Designing a nanobody against a Mycoplasma single-stranded DNA-binding protein

The target is a single-stranded DNA-binding protein from an unclassified Mycoplasma, possibly just one domain of it: MVNQVFLIGRLVRNPELFETANKTEVAKITLAIQKGYKNQDGIYEVDYINCTLWRGIAKSICDYCKKGDTIAVRGKLESNRYEKDGKMVYSTDVIAEKISFISSKKEEIKKEIE

The starting binder is a nanobody: DVQLVESGGGVVQPGGSLRLSCVASGYPFSDLAMGWYRQAPGKEREKVAHIDPLDVTGYADSAKGRFTISRDESKNTVYLQMNSLRPEDTAAYYCRALNVPRLIPYWGQGTLVTVSS

Folding the sequences together gives this model.
Amino acid sequence: MVNQVFLIGRLVRNPELFETANKTEVAKITLAIQKGYKNQDGIYEVDYINCTLWRGIAKSICDYCKKGDTIAVRGKLESNRYEKDGKMVYSTDVIAEKISFISSKKEEIKKEIE
Amino acid sequence: DVQLVESGGGVVQPGGSLRLSCVASGYPFSDLAMGWYRQAPGKEREKVAHIDPLDVTGYADSAKGRFTISRDESKNTVYLQMNSLRPEDTAAYYCRALNVPRLIPYWGQGTLVTVSS
Repeated sequence: MVNQVFLIGRLVRNPELFETANKTEVAKITLAIQKGYKNQDGIYEVDYINCTLWRGIAKSICDYCKKGDTIAVRGKLESNRYEKDGKMVYSTDVIAEKISFISSKKEEIKKEIE
Repeated sequence: DVQLVESGGGVVQPGGSLRLSCVASGYPFSDLAMGWYRQAPGKEREKVAHIDPLDVTGYADSAKGRFTISRDESKNTVYLQMNSLRPEDTAAYYCRALNVPRLIPYWGQGTLVTVSS
């Protein structure tokens, strides 16, 4: 069975580290990923993809990354279902499993963090 | 939650210039992807330009070389400088904000631009 997502994009804001009620470290990020094709108006649109990072990966992205940095994310899709205001809410979330740093201004330096 | 107020529209002769402004409130401006759209009577709304939280810009083919999008975070304002205006630029111009983390679009009420002799 295969469940894998590969993303390369730019951080739209500085990552921030949070803790859950259970003292688990989490970071939520958004990647800007430009589409590979133009729309009808001649514009390359941008996809904004939300990713959730847990524990060591969350701490690492907060320690090493800032707004505008290009990173690679390897992760999985996770389906979620929960009740909110008497209605079922369904979501599909990107959960990061590894990150790699990609520098756009300097010598290319890759560092995988798990 | 995001409120957008456009200004700067008006009547101008062909070849003239206008600067549109859009003031955003109700959400951190640095987290908004901003854009300008326009709709001429009887036509579909079309994208003119955008600027994202990383200051990356994009322009429709109809706007390239004549229009410039910019923003000023200190004033929570996005601008569209429109130069070399043509009659076909006549439209209602709308500011749009995309709340990047929630991916929810918000629209202003629009400002009218008329280019005529």

The site spans the target's strand residues Arg10, Leu11, Thr30, Ala32, Gln34, Val46, Tyr48, Asn50 and Gly68, along with loop residues including Val12, Arg13, Lys38, Asp41 to Glu45, and Lys67. Numbering runs sequentially along each chain, without an antibody scheme. Every structure and binding outcome here is computed, not measured. Each round mutates the current lead, the best design so far, and is compared with it.

1. Is L54F bad news for binding? Yes, predicted binding suffers badly. The binder's Leu54, in CDR2, packs against the target's Arg10, Val12 and Lys67, whereas the phenylalanine variant cannot be placed on the target with confidence. A rigid aromatic ring may be too bulky for this spot. The starting design remains the lead.

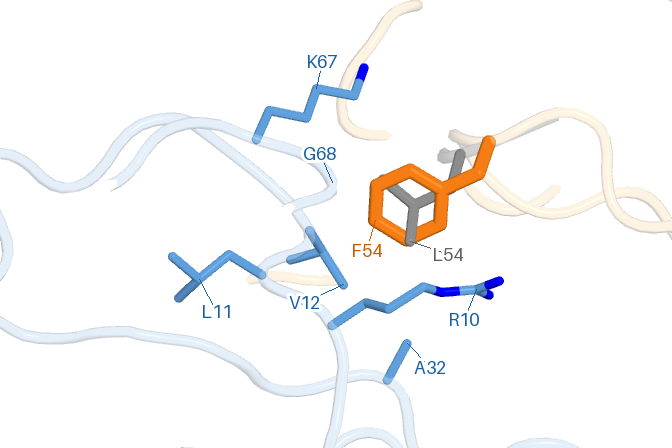
L54F beside the target's Arg10, Val12 and Lys67, with the old side chain in gray, the new one in orange and target residues in blue. These views use one predicted model apiece and draw its polar contacts as dashes; only those that persist from model to model count as bonds in the text.

2. If you order the variant with D31N, A33L, L54V and P101K, should you expect better or worse binding? Much worse, and no reliable pose emerges. D31N removes the CDR1 charge that pairs with the target's Arg13, while P101K puts a positive charge in CDR3 where proline rests against that arginine. The other mutations resize side chains touching the target's Tyr48 and Val12. Any of them could be responsible, and none is kept.

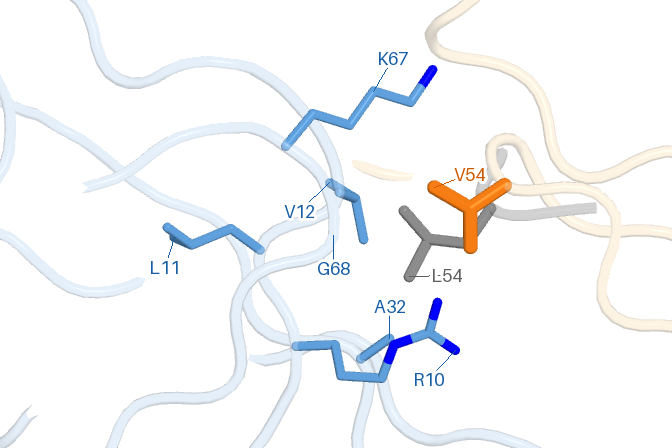
L54V near the target's Arg10, Val12 and Lys67, with the variant laid onto the earlier design's pose.

3. Does P101Y show enhanced affinity over the current lead? Yes, predicted affinity is enhanced. The binder's Pro101 packs on the target's Arg13 and makes a backbone hydrogen bond to Asn50. Tyrosine keeps both, adds a hydrogen bond to Arg13 and reaches Thr30. These additions seem to outweigh the packing lost by the binder's Val100 on Thr30 and Leu103 on Tyr48. This variant becomes the lead.

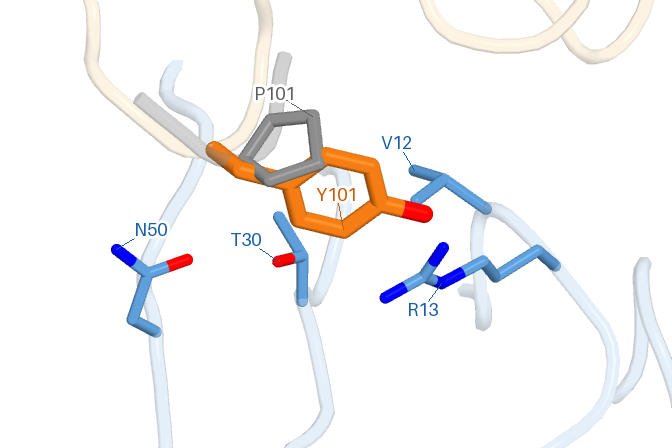
P101Y among the target's Val12, Arg13, Thr30 and Asn50.

4. Is the variant with D52N and L98S worth synthesizing for tighter binding? No, it is predicted to bind far worse, with no trustworthy pose. Both positions meet the target's Tyr48: the binder's Asp52 in CDR2 through a hydrogen bond, and Leu98 in CDR3 through packing. Asparagine is a weaker acceptor than aspartate and serine offers little nonpolar surface, so either could loosen the hold. The lead stands.

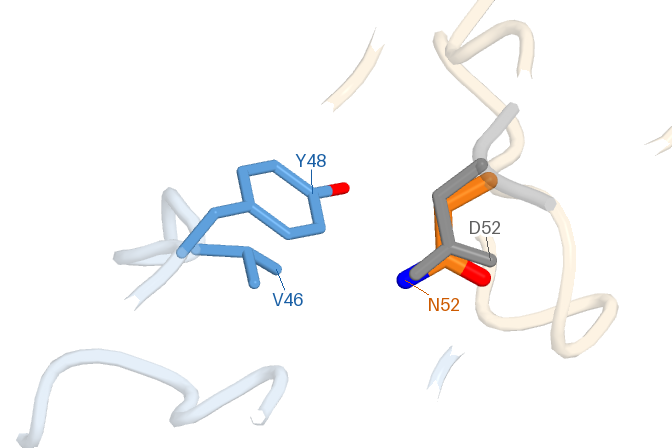
D52N next to the target's Val46 and Tyr48.

5. Is it correct to say that D31E, L54Y, V56Q and Y59H together outperform the current lead? Incorrect; they are predicted to underperform by a wide margin. The binder's Glu31 keeps the salt bridge to the target's Arg13, Gln56 turns a faint contact with Arg10 into a hydrogen bond, and position 59 still only grazes Gly42 and Ile43. Tyrosine at 54 gives up the target's Val12 for Ala32 and Gly68. The contacts do not explain so large a drop, though a ring at 54 is suspect after round 1. All are discarded.

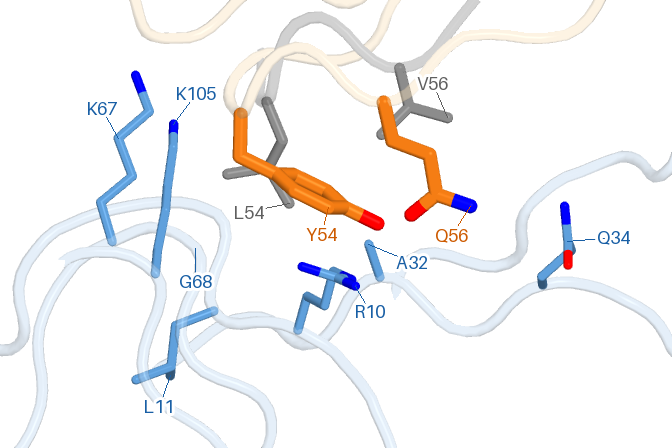
L54Y and V56Q with the target's Arg10, Ala32, Gln34, Lys67 and Gly68.

6. How do D31N, Y59F, L98Q and L103Y change affinity? They lower predicted affinity sharply. The binder's Asn31 only brushes the target's Arg13, so the salt bridge is gone. Gln98 loses leucine's packing on Tyr48, Tyr103 loses an already faint contact there, and position 59 stays peripheral. The binder's Leu54 gains the target's Leu11, which apparently cannot offset these losses. The lead is unchanged.

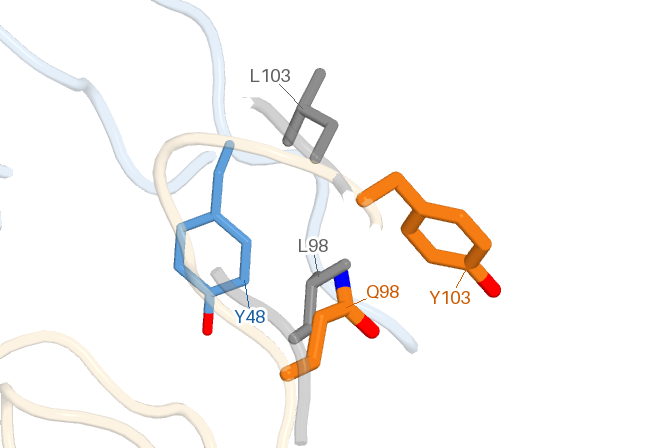
L103Y and L98Q around the target's Tyr48.

7. Are A33Q and L103Q bad news for binding? No, good news: predicted binding rises. In the binder's CDR1, Ala33 packs on the target's Tyr48, and Gln33 hydrogen-bonds to it instead. In CDR3, Gln103 replaces a glancing contact with a hydrogen bond to the backbone of Tyr48. The binder's Leu54 also picks up the target's Leu11. Glutamine's reach and polar tip plausibly suit the polar groups of this tyrosine. The pair shares the credit and enters the lead.

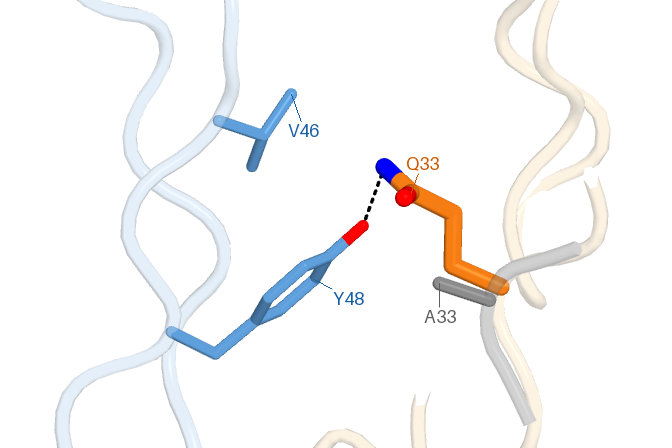
A33Q beside the target's Val46 and Tyr48.

8. Would a variant with Y101V and Q103L bind better or worse? Neither; the prediction is about the same. The binder's Val101 keeps the packing on the target's Arg13 and the backbone bond to Asn50, but loses tyrosine's hydrogen bond to Arg13 and its packing on Val12 and Thr30. Leu103 gives up the bond to the Tyr48 backbone. Those lost contacts appear dispensable here, but the lead stays as it is.

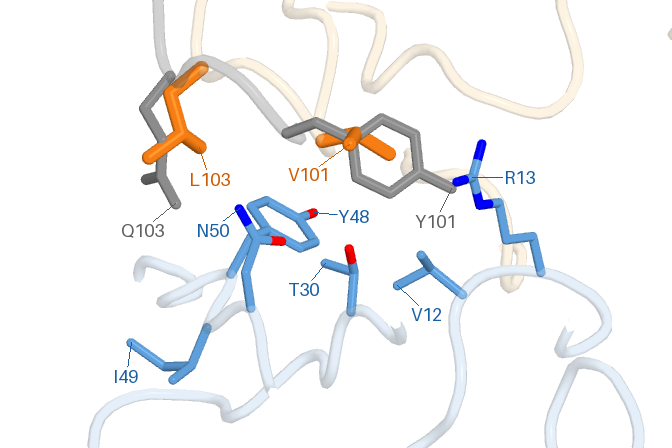
Y101V and Q103L with the target's Arg13, Thr30, Tyr48 and Asn50.

9. Do D31E, H50F, L54N and Y101V enhance affinity? Yes, the modelled affinity improves. The binder's longer Glu31 adds packing on the target's Arg13 to the salt bridge. In CDR2, Phe50 settles on the nonpolar Ile43 and Val46, which histidine only skims. Asn54 trades leucine's packing for hydrogen bonds to the backbones of the target's Leu11 and Gly68, suggesting that a compact amide fits here. Val101 makes the same contacts as in round 8. The binder's Ser30 also gains a backbone bond to the target's Lys67, while Pro53 and Val100 gain packing on Val12. No mutation can be singled out, and all four are carried forward.

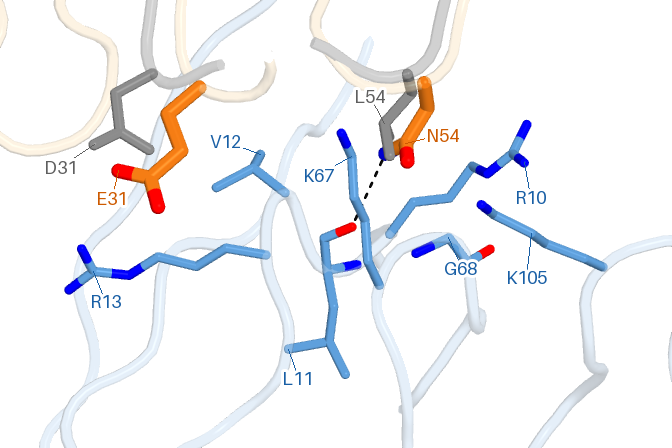
L54N and D31E with the target's Leu11, Val12, Arg13, Lys67 and Gly68.

10. Is the variant with E31Q and V101T worth making for tighter binding? No, it is predicted to bind worse. The binder's Gln31 still packs on the target's Arg13 but cannot form the salt bridge. Thr101 swaps valine's packing for hydrogen bonds to Arg13 and Thr30. Neutral bonds may be poor compensation for a charge pair, although the two effects are not separated. The lead holds.

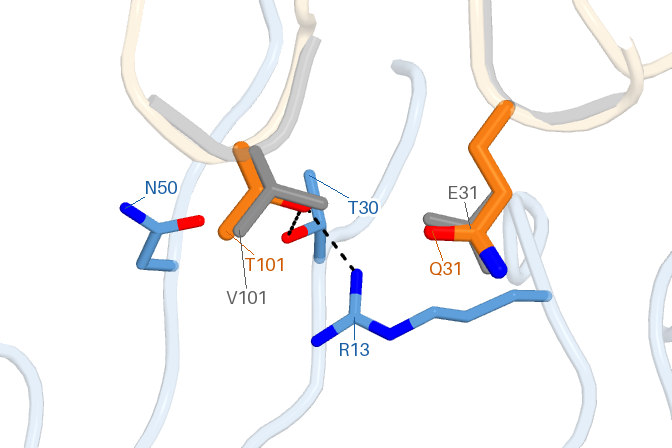
V101T and E31Q near the target's Arg13, Thr30 and Asn50.

11. Is it fair to say that Q33S and P53R outperform the current lead? No, predicted binding falls far short, and the pose is uncertain. Serine may be too short to make the binder's Gln33 bond to the target's Tyr48. The binder's Pro53 packs on Val12 and bonds through its backbone to Lys67, so arginine would bring bulk and positive charge to an already basic patch. Neither is adopted.

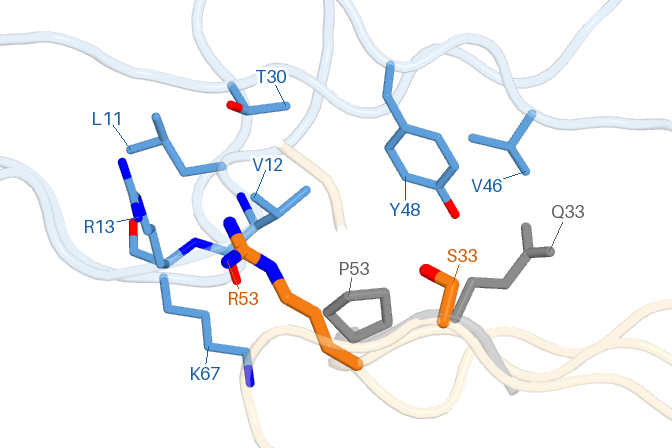
P53R and Q33S near the target's Val12, Tyr48 and Lys67, with the variant laid onto the earlier design's pose.

12. How do P53L and N54L change affinity? They are expected to lower it. The binder's Leu53 retains proline's contacts, but Leu54 exchanges the hydrogen bonds to the target's Leu11 and Gly68 for packing on Arg10 and Lys67. The binder's Glu31 and Val101 also stop packing on Arg13. This hints that Asn54 matters, though losing proline's rigidity could contribute. Both mutations are dropped.

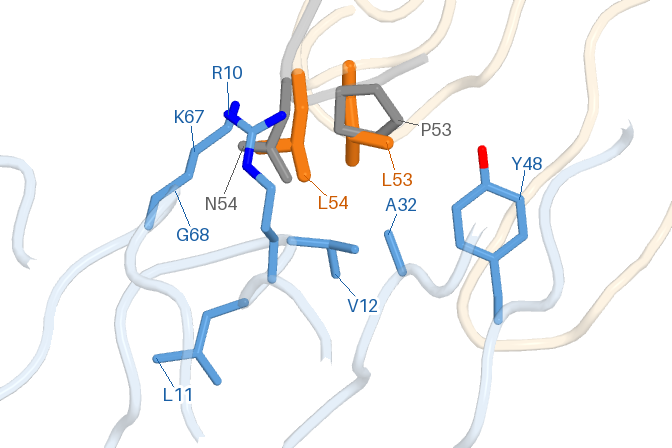
N54L and P53L with the target's Arg10, Leu11, Val12, Lys67 and Gly68.

13. Do V56L and Q103V spell trouble for binding? No, the prediction is neutral. The binder's Leu56 packs on the target's Gln34, which valine hardly reaches, while Val103 loses the bond to the Tyr48 backbone. Elsewhere, the binder's Lys47 gains a backbone bond to the target's Asp41, but its Asp52 and Lys64 lose hydrogen bonds to Tyr48 and Gly42. Gains and losses may cancel, and the lead stays.

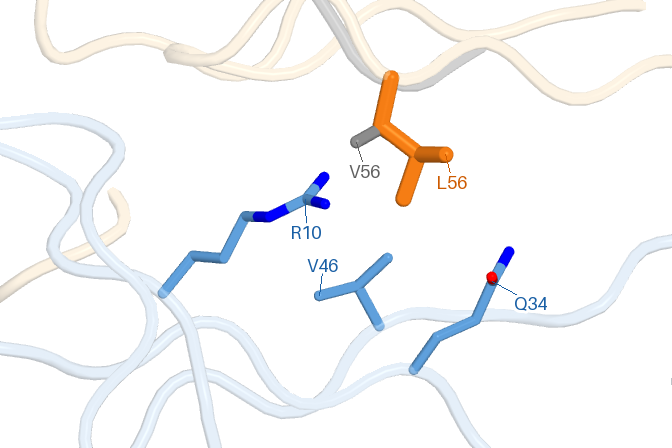
V56L beside the target's Arg10, Gln34 and Val46.

14. Should you expect better or worse binding from V100M and V101H? Far worse, with no dependable pose. The binder's Val100 sits against the target's Val12 and Tyr48, where a longer methionine may fit poorly. Histidine replaces the valine that packs on Arg13, but size alone is an unlikely problem at 101, since tyrosine fits there. Neither is kept.

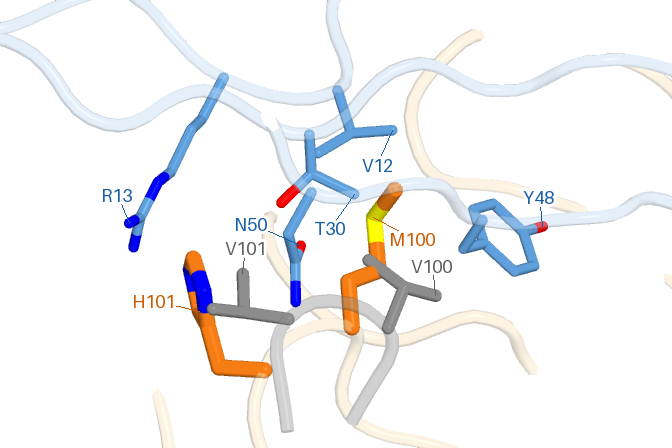
V100M and V101H near the target's Val12, Arg13, Tyr48 and Asn50, with the variant laid onto the earlier design's pose.

15. Do D52E, V56A, Y59H and V100L give enhanced affinity? No, predicted affinity is greatly diminished, and the binder cannot be confidently positioned. Its residues 56 and 59 have little contact to lose. Lengthening Asp52, which bonds to the target's Tyr48, or enlarging Val100, which packs on Val12 and Tyr48, seems the likelier cause. The lead remains.

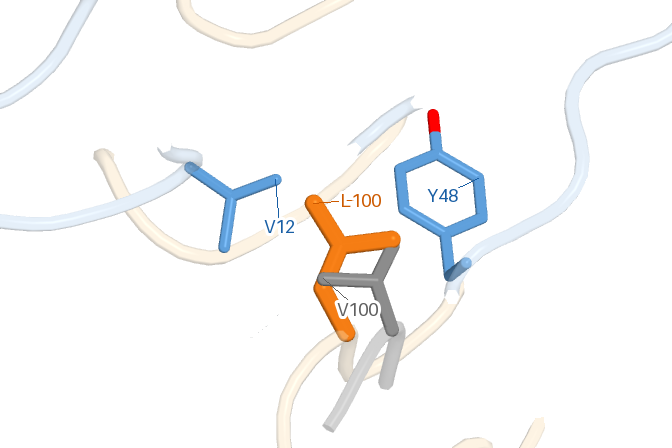
V100L with the target's Val12 and Tyr48.

16. Is the variant with F50H and V56L worth synthesizing? Probably not; predicted binding looks unchanged. The binder's His50 only skims the target's Ile43 to Val46, where phenylalanine packs, and Leu56 lightly touches Gln34 and Val46. The binder's Asp52 and Lys64 again lose their hydrogen bonds. The contacts do not explain the tie, but it suggests that Phe50 is optional. The lead is retained.

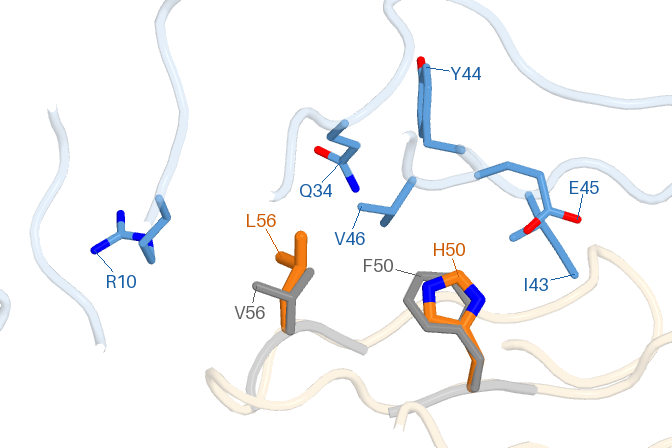
F50H and V56L with the target's Gln34, Ile43, Glu45 and Val46.

The best design is the one from round 9, carrying D31E, A33Q, H50F, L54N, P101V and L103Q relative to the start. It is predicted to bind far better than the starting nanobody, with a confidently modelled interface: DVQLVESGGGVVQPGGSLRLSCVASGYPFSELQMGWYRQAPGKEREKVAFIDPNDVTGYADSAKGRFTISRDESKNTVYLQMNSLRPEDTAAYYCRALNVVRQIPYWGQGTLVTVSS

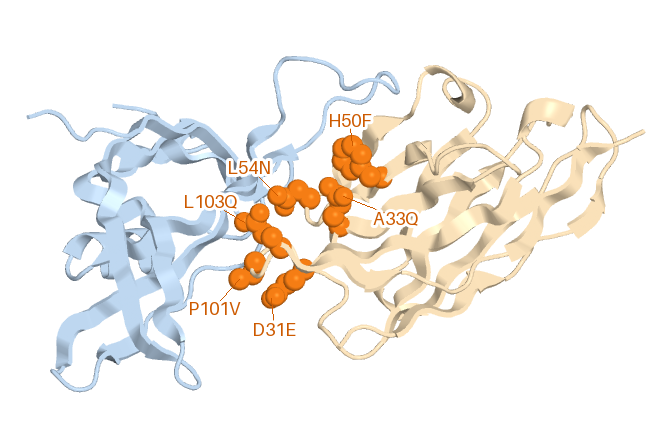
The whole final complex, with the target in pale blue, the binder in pale orange and side chains that differ from the start as orange spheres.

What does this target want from a binder? The predictions favor an acidic residue at binder position 31 to pair with the target's Arg13, and a compact amide at 54 to bond with the backbones of Leu11 and Gly68. Around the target's Tyr48 they favor the binder's polar Gln33 and Asp52 with nonpolar Leu98 and Val100, though the Asp52 hydrogen bond can lapse without evident cost. The binder's Pro53 and Val100 cover the target's Val12, and either valine or tyrosine at 101 packs on Arg13 while its backbone bonds to Asn50. Binder positions 50, 56 and 103 look more forgiving.

The predictions argue against an aromatic ring at 54. With less certainty, because those mutations come in groups, they also disfavor neutralizing 31, making 98 polar, enlarging 100, and placing positive charges at 53 or 101 beside the target's Lys67 and Arg13.